# Designing a minibinder against a bacterial DUF695 protein

How does a small protein grip a surface that is largely polar? On our target, a bacterial DUF695 domain-containing protein, the site combines a strand with exposed backbone groups, several acidic side chains and scattered hydrophobic patches. A binder must replace the water around those polar groups with suitable partners.

Here is the target: MAINQENWNFTYYKSSKLKAFISLSGENRGDEVQILYTLTVTDEDDNEKFQAGFESLPQAVTKINSQYGHWEFVDLEQGKSSDDGGCGSCAAH

And here is our starting binder, 94 residues long: SLELEPEMEVRPDRVDVLVRIRKGSNIRAVRVEFRVKFEIGGRKIPIAREERYAPLADGETLVRANVLLDERKKRLLRRAERVFAFVNIIEVEN

Co-folded model of the target and the binder:
């Protein structure tokens, strides 16, 4: 499974104590808000270790898959039904 | 799937961030993370992080964070070149 344009807002990649995901972001430019899709990497304390903003979703998806696609894929919509012993903190919630 | 549309209103004493969520699936609720940053001198300064739990209606659901600014943050806002809001789904309930 991989992050794509249909699941990006409820999926992420996880490795050790880091997770990589795409956030929806807005930038105030006068009377308008510009939409960006921001690739973000956080640690287990939600400290941001990396951010890069993209103007289009396909660009963000391409980047996160190329850089983090080898990490463990996590889908929040699937919930915590998996109690696998291979992930000490793989549950999304 | 979920469709998200963010909105932001910047006021002298607060930043109002909201997201419109339209669901196309059986998701009952989400937890939304909001972050606000000010850009000053090309550097993004973290201002706030908030979480909101939102049951999802069959149509559109509005989720809102009102970030009140203390005096230091008000001074930062007056210097800010840009204001950013970030919205992320951090939990899903089916």
């Amino acid at each position: 499974m991989a992050i794509n344009q249909e699941n990006w807002n409820f999926t992420y990649y996880k490795s050790s104590k880091l997770k990589a995901f795409i956030s929806l972001s807005g930038e105030n430019r006068g009377d308008e808000v510009q939409i960006l899709y921001t690739l973000t990497v956080t640690d287990e304390d939600d400290n941001e270790k990396f951010q890069a903003g993209f103007e289009s979703l396909p660009q963000a998806v391409t980047k996160i898959n190329s850089q983090y696609g080898h990490w463990e894929f996590v889908d929040l919509e699937q919930g915590k039904s998996s109690d696998d012993g291979g992930c000490g903190s793989c549950a999304a919630h | 799937s979920l469709e998200l549309e963010p909105e932001m209103e910047v006021r002298p004493d607060r930043v109002d961030v909201l997201v419109r969520i339209r669901k196309g699936s059986n998701i009952r609720a989400v937890r939304v993370e909001f972050r606000v940053k000010f850009e000053i001198g090309g550097r993004k300064i973290p201002i706030a992080r908030e979480e909101r739990y939102a049951p999802l209606a069959d149509g559109e659901t509005l989720v809102r964070a009102n970030v009140l600014l203390d005096e230091r943050k008000k001074r930062l806002l007056r210097r800010a070149e840009r204001v950013f809001a970030f919205v992320n789904i951090i939990e899903v309930e089916n």

Its sixth strand pairs with the target through backbone hydrogen bonds, from binder V83, A85 and V87 to target N28, G26 and L24. All structures here, and the effect of every mutation, are computational predictions rather than measurements. Each variant is built on the best design so far and compared with it.

1. We begin with K37Q. In the binder's third strand, K37 forms a salt bridge with target E48 and a hydrogen bond with target Q51. Predicted affinity improves greatly, and we keep the mutation. Glutamine hydrogen-bonds to E48, while binder F86 gains contact with target S23. Perhaps a neutral donor is cheaper to desolvate, with binder R35 already balancing E48's charge.

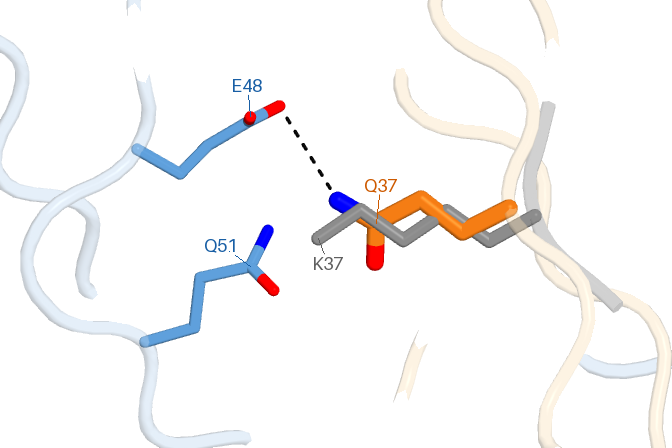
K37Q near target E48 and Q51, with the old side chain gray, the new one orange and target residues blue. These views use one predicted model apiece and draw its polar contacts as dashes; the text counts only contacts that most of the models share.

2. Next is I90F, in the sixth strand, where isoleucine only grazes target K19 and L76. The binding outlook is strongly negative. No reliable bound arrangement emerges, so contacts cannot tell us why.

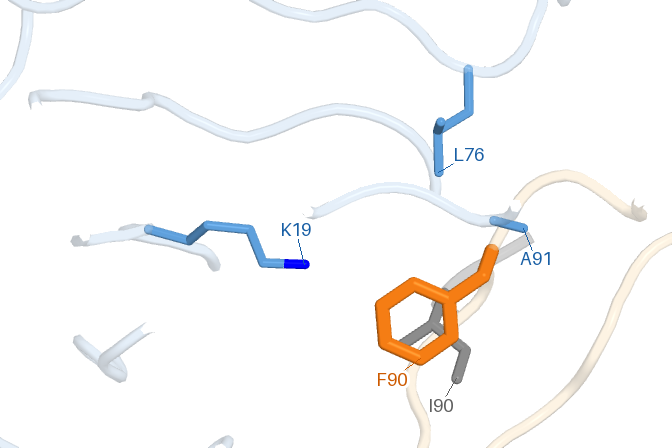
I90F with target K19 and L76.

3. E3L changes an N-terminal loop residue that has no consistent target contact. This variant is predicted to bind far better, and we carry it forward. Leucine settles against target N9 and L24, while binder L2 and E5 pick up target F10 and I35. A hydrophobic side chain probably anchors the loop where glutamate prefers water.

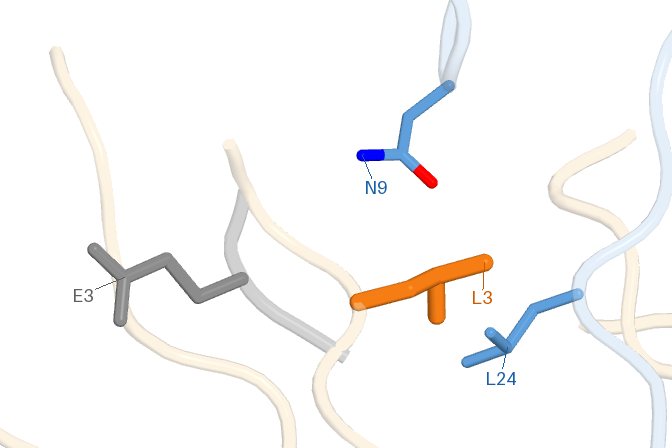
E3L with target N9 and L24.

4. V10H takes us to the first strand, where valine rests against target N28. Computed affinity falls sharply. Histidine hardly reaches N28, and binder L3 and E5 lose their packing, suggesting that the larger, polar ring unsettles the N-terminal segment.

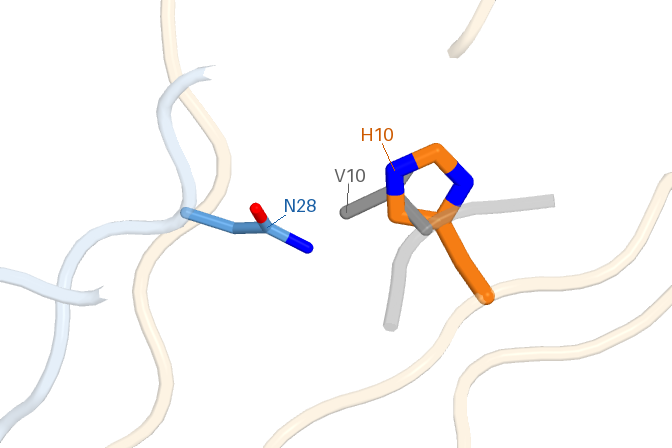
V10H with target N28.

5. Now consider L3N+R49T+A85P. L3 lies against target N9 and L24, R49 in the fourth strand makes a salt bridge with target D46, and A85 pairs with target G26. The outlook for binding is much poorer. Neither N3 nor T49 holds a contact, although P85 keeps a backbone bond to G26. Proline lacks an amide hydrogen and may strain the strand, but we cannot separate the three effects.

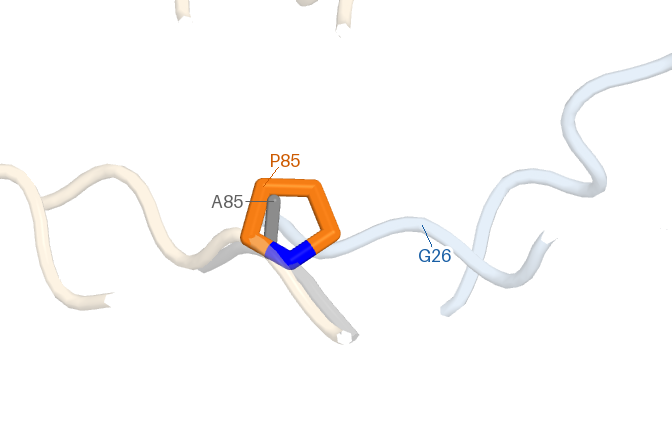
A85P with target G26.

6. F84V replaces a sixth-strand ring that leans on target E27 and L36. We predict much weaker binding. Valine reaches only E27, and binder Q37 loses its bond to target E48. The ring may help seat the surrounding interface.

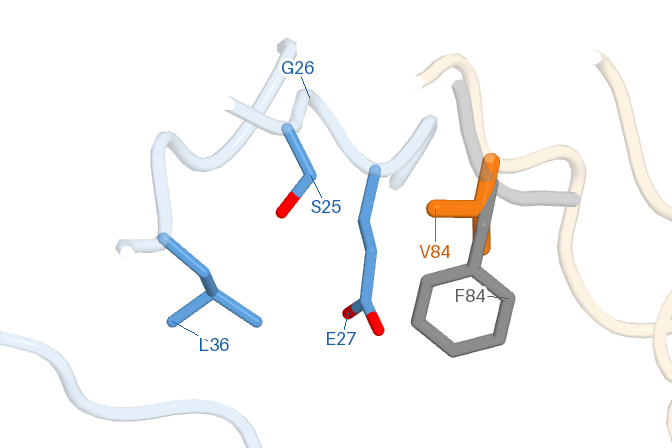
F84V with target S25, G26, E27 and L36.

7. A85K alters the alanine whose backbone pairs with target G26. Predicted affinity drops. The backbone bond survives, but binder L3 and E5 lose their packing, with new contacts appearing at L4 and M8. A long, charged side chain here may displace the N-terminal loop.

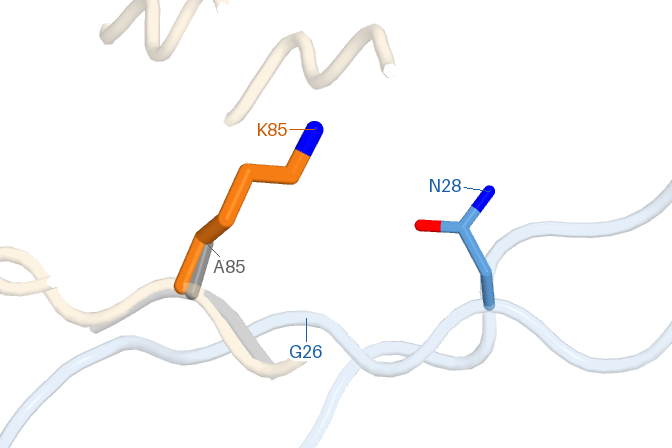
A85K with target G26 and N28.

8. R49H changes the arginine that both packs against target D46 and pairs with its charge. The binding outlook is neutral, and we stay with arginine. Histidine keeps the packing without the salt bridge, so that charge pair appears dispensable.

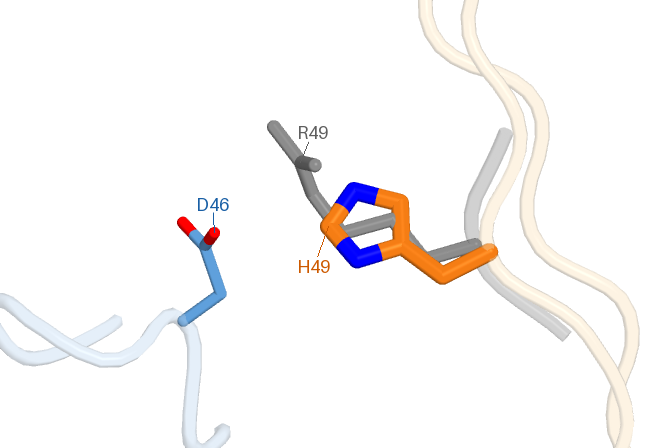
R49H with target D46.

9. In V19A+R49I+V92L, second-strand V19 brushes target L24, R49 engages target D46, and sixth-strand V92 touches target F10 and L76. The variant is expected to bind far more weakly. A19 has no steady contact and I49 scarcely meets D46, though L92 adds target E77. Lost packing may outweigh that gain, but no single mutation can be blamed.

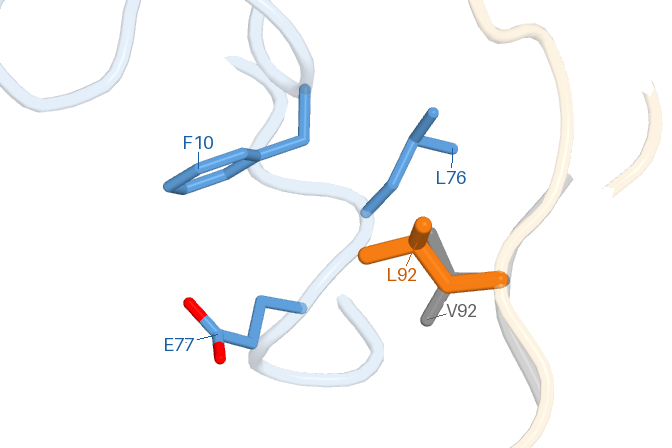
V92L with target F10, L76 and E77.

10. F84Y adds a hydroxyl to the ring lying against target E27 and L36. Modelled affinity declines. Tyrosine retains E27 but loses L36, and binder M8 leaves target V33. The hydroxyl may fit poorly beside these hydrophobic residues.

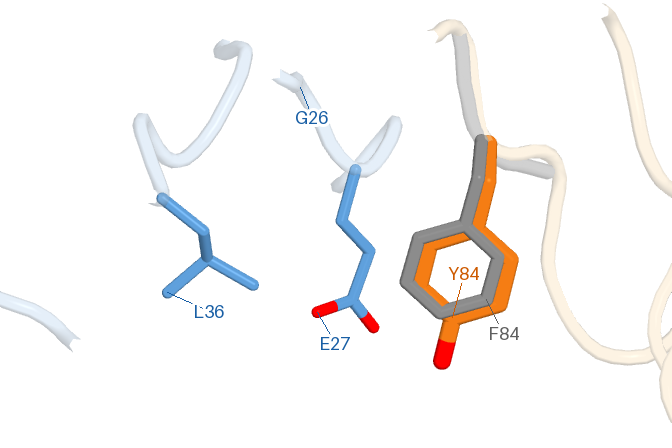
F84Y with target G26, E27 and L36.

11. I89S changes a sixth-strand isoleucine packed against target F10. The forecast for binding is strongly unfavorable. Serine merely skims target N9 and L76, and binder L3 loses target L24. Isoleucine probably supplies hydrophobic bulk that also supports the neighboring loop.

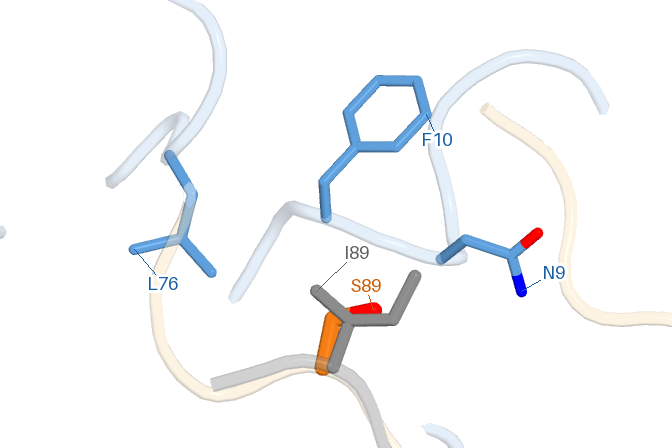
I89S with target N9, F10 and L76.

12. With K44M+R49L+F84A, we change fourth-strand K44, which grazes target Q51, along with R49 at target D46 and F84 at target E27 and L36. Binding is predicted to be weaker. M44 has no lasting contact, L49 still packs against D46, and A84 hardly touches the target. Losing the ring plausibly contributes, though this variant does not isolate it.

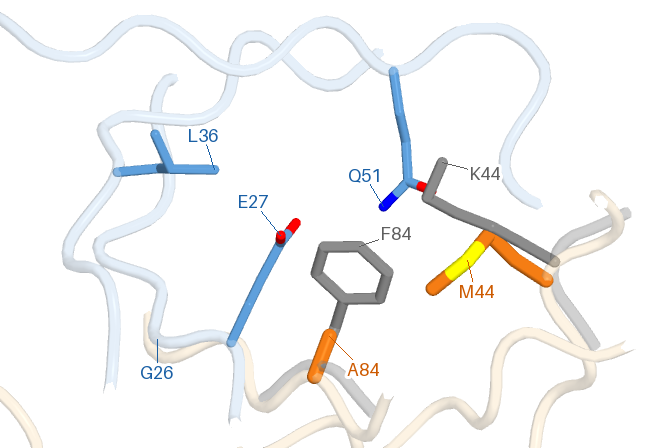
F84A and K44M with target G26, E27, L36 and Q51.

13. Next comes E5F+V19I+F84W. Loop residue E5 rests on target I35, V19 brushes target L24, and F84 meets target E27 and L36. Computed affinity is diminished. Tryptophan preserves both contacts, but F5 and I19 hold none, and binder L3 loses target N9. The cost could lie in the loop as easily as in the larger ring.

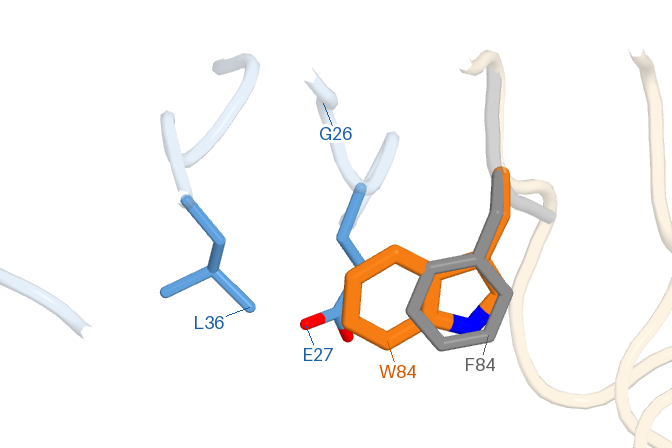
F84W with target G26, E27 and L36.

14. A85G+F86Y+E91S falls entirely within the sixth strand. A85 pairs with target G26, F86 covers target S25, T38 and Q51, and E91 grazes target L76. The binding outlook is far worse. G85 keeps its backbone bond and S91 stays peripheral, but Y86 loses Q51, and binder L2 and L3 lose their packing. Glycine's flexibility or the added hydroxyl could be responsible.

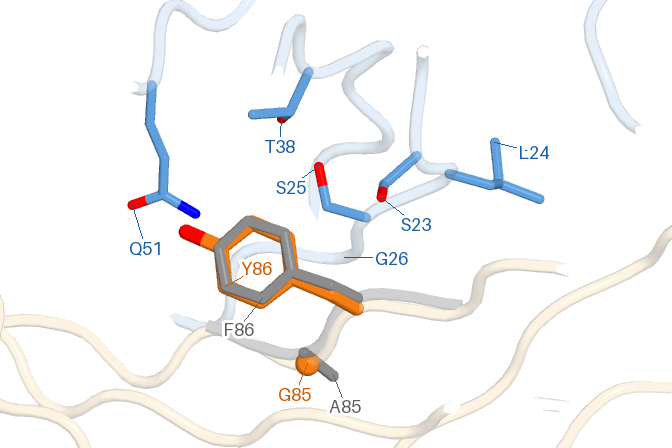
F86Y and A85G with target S23 through G26, T38 and Q51.

15. L3I+E5M+V19H changes L3 at target N9 and L24, E5 at target I35, and V19 at the fringe of L24. We expect this variant to bind less well. I3 and H19 make no steady contact, and M5 barely reaches L24. Leucine's shape may matter beyond its hydrophobicity, although the accompanying mutations leave that uncertain.

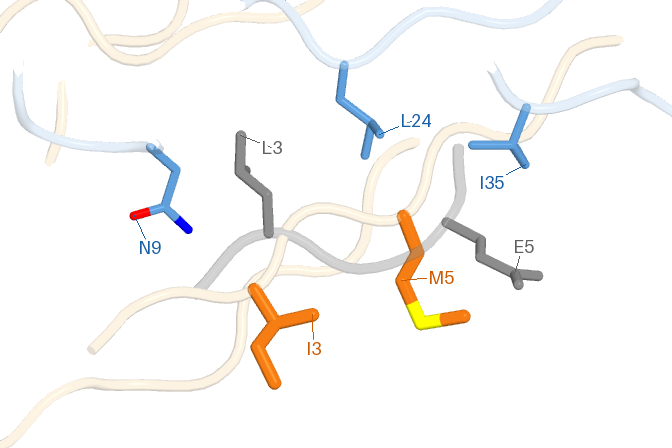
L3I and E5M with target N9, L24 and I35.

16. R49N again changes the arginine lying against target D46. Predicted affinity decreases. Asparagine makes no stable contact, and binder L3 and E5 lose their packing, despite a new hydrogen bond from binder K44 to target Q51. Comparison with histidine suggests that reaching D46 matters more than carrying a charge.

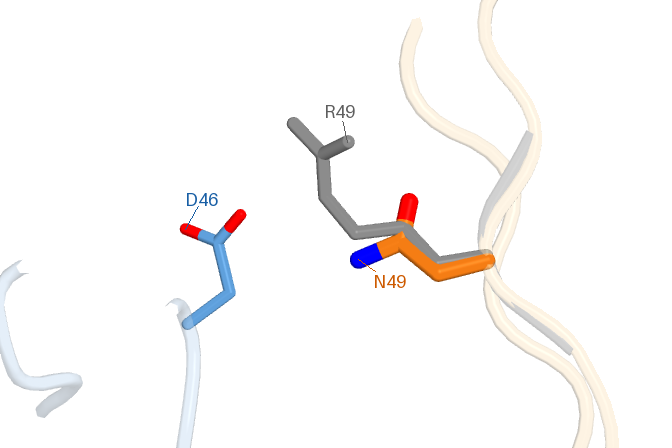
R49N with target D46.

17. In I27R+E33Q+V87I, loop residue I27 touches target F10 and E77, third-strand E33 sits near the like charge of target D46, and V87 pairs with target L24. The outlook for binding is positive, and we keep all three. R27 retains its packing and adds a salt bridge to E77, Q33 removes the charge repulsion, and I87 preserves the backbone bond. Binder R49 trades its salt bridge for hydrogen bonds to the backbone of target D45 and D46. Better charge matching is a plausible explanation, but the credit belongs to the set.

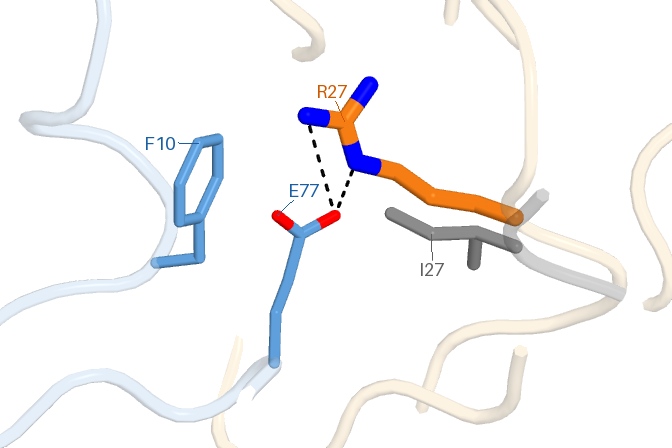
I27R with target F10 and E77.

Our best design therefore carries E3L+I27R+E33Q+K37Q+V87I. Its interface is confidently modelled, and it is predicted to bind far better than the starting binder.

Its sequence is: SLLLEPEMEVRPDRVDVLVRIRKGSNRRAVRVQFRVQFEIGGRKIPIAREERYAPLADGETLVRANVLLDERKKRLLRRAERVFAFINIIEVEN

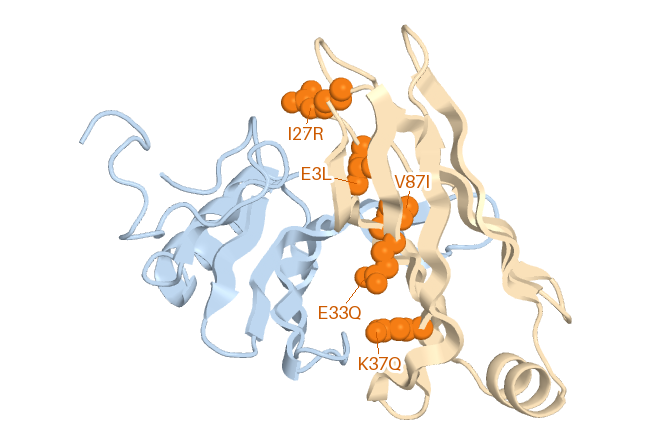
The final complex, with the target pale blue, the binder pale orange and the changed side chains as orange spheres.

So what does this target want? The predictions favor a binder strand paired through positions 83, 85 and 87 with target N28, G26 and L24, with alanine at 85 and phenylalanines at 84 and 86. They favor hydrophobic support from binder L3 against target N9 and L24, V10 against target N28, and isoleucine at 89.

Around the target's acids, they favor a selective use of charge. Neutral glutamine at binder position 37 joins R35 at target E48, while position 49 suits arginine or histidine reaching target D46. Binder R27 facing target E77 and Q33 near D46 are supported only together with I87.

The predictions argue against lysine at binder position 85, histidine at 10, asparagine at 49, serine at 89, phenylalanine at 90, and valine or tyrosine at 84. Avoid dislodging the binder's N-terminal loop, too, since its packing is lost in many of the variants predicted to bind more weakly.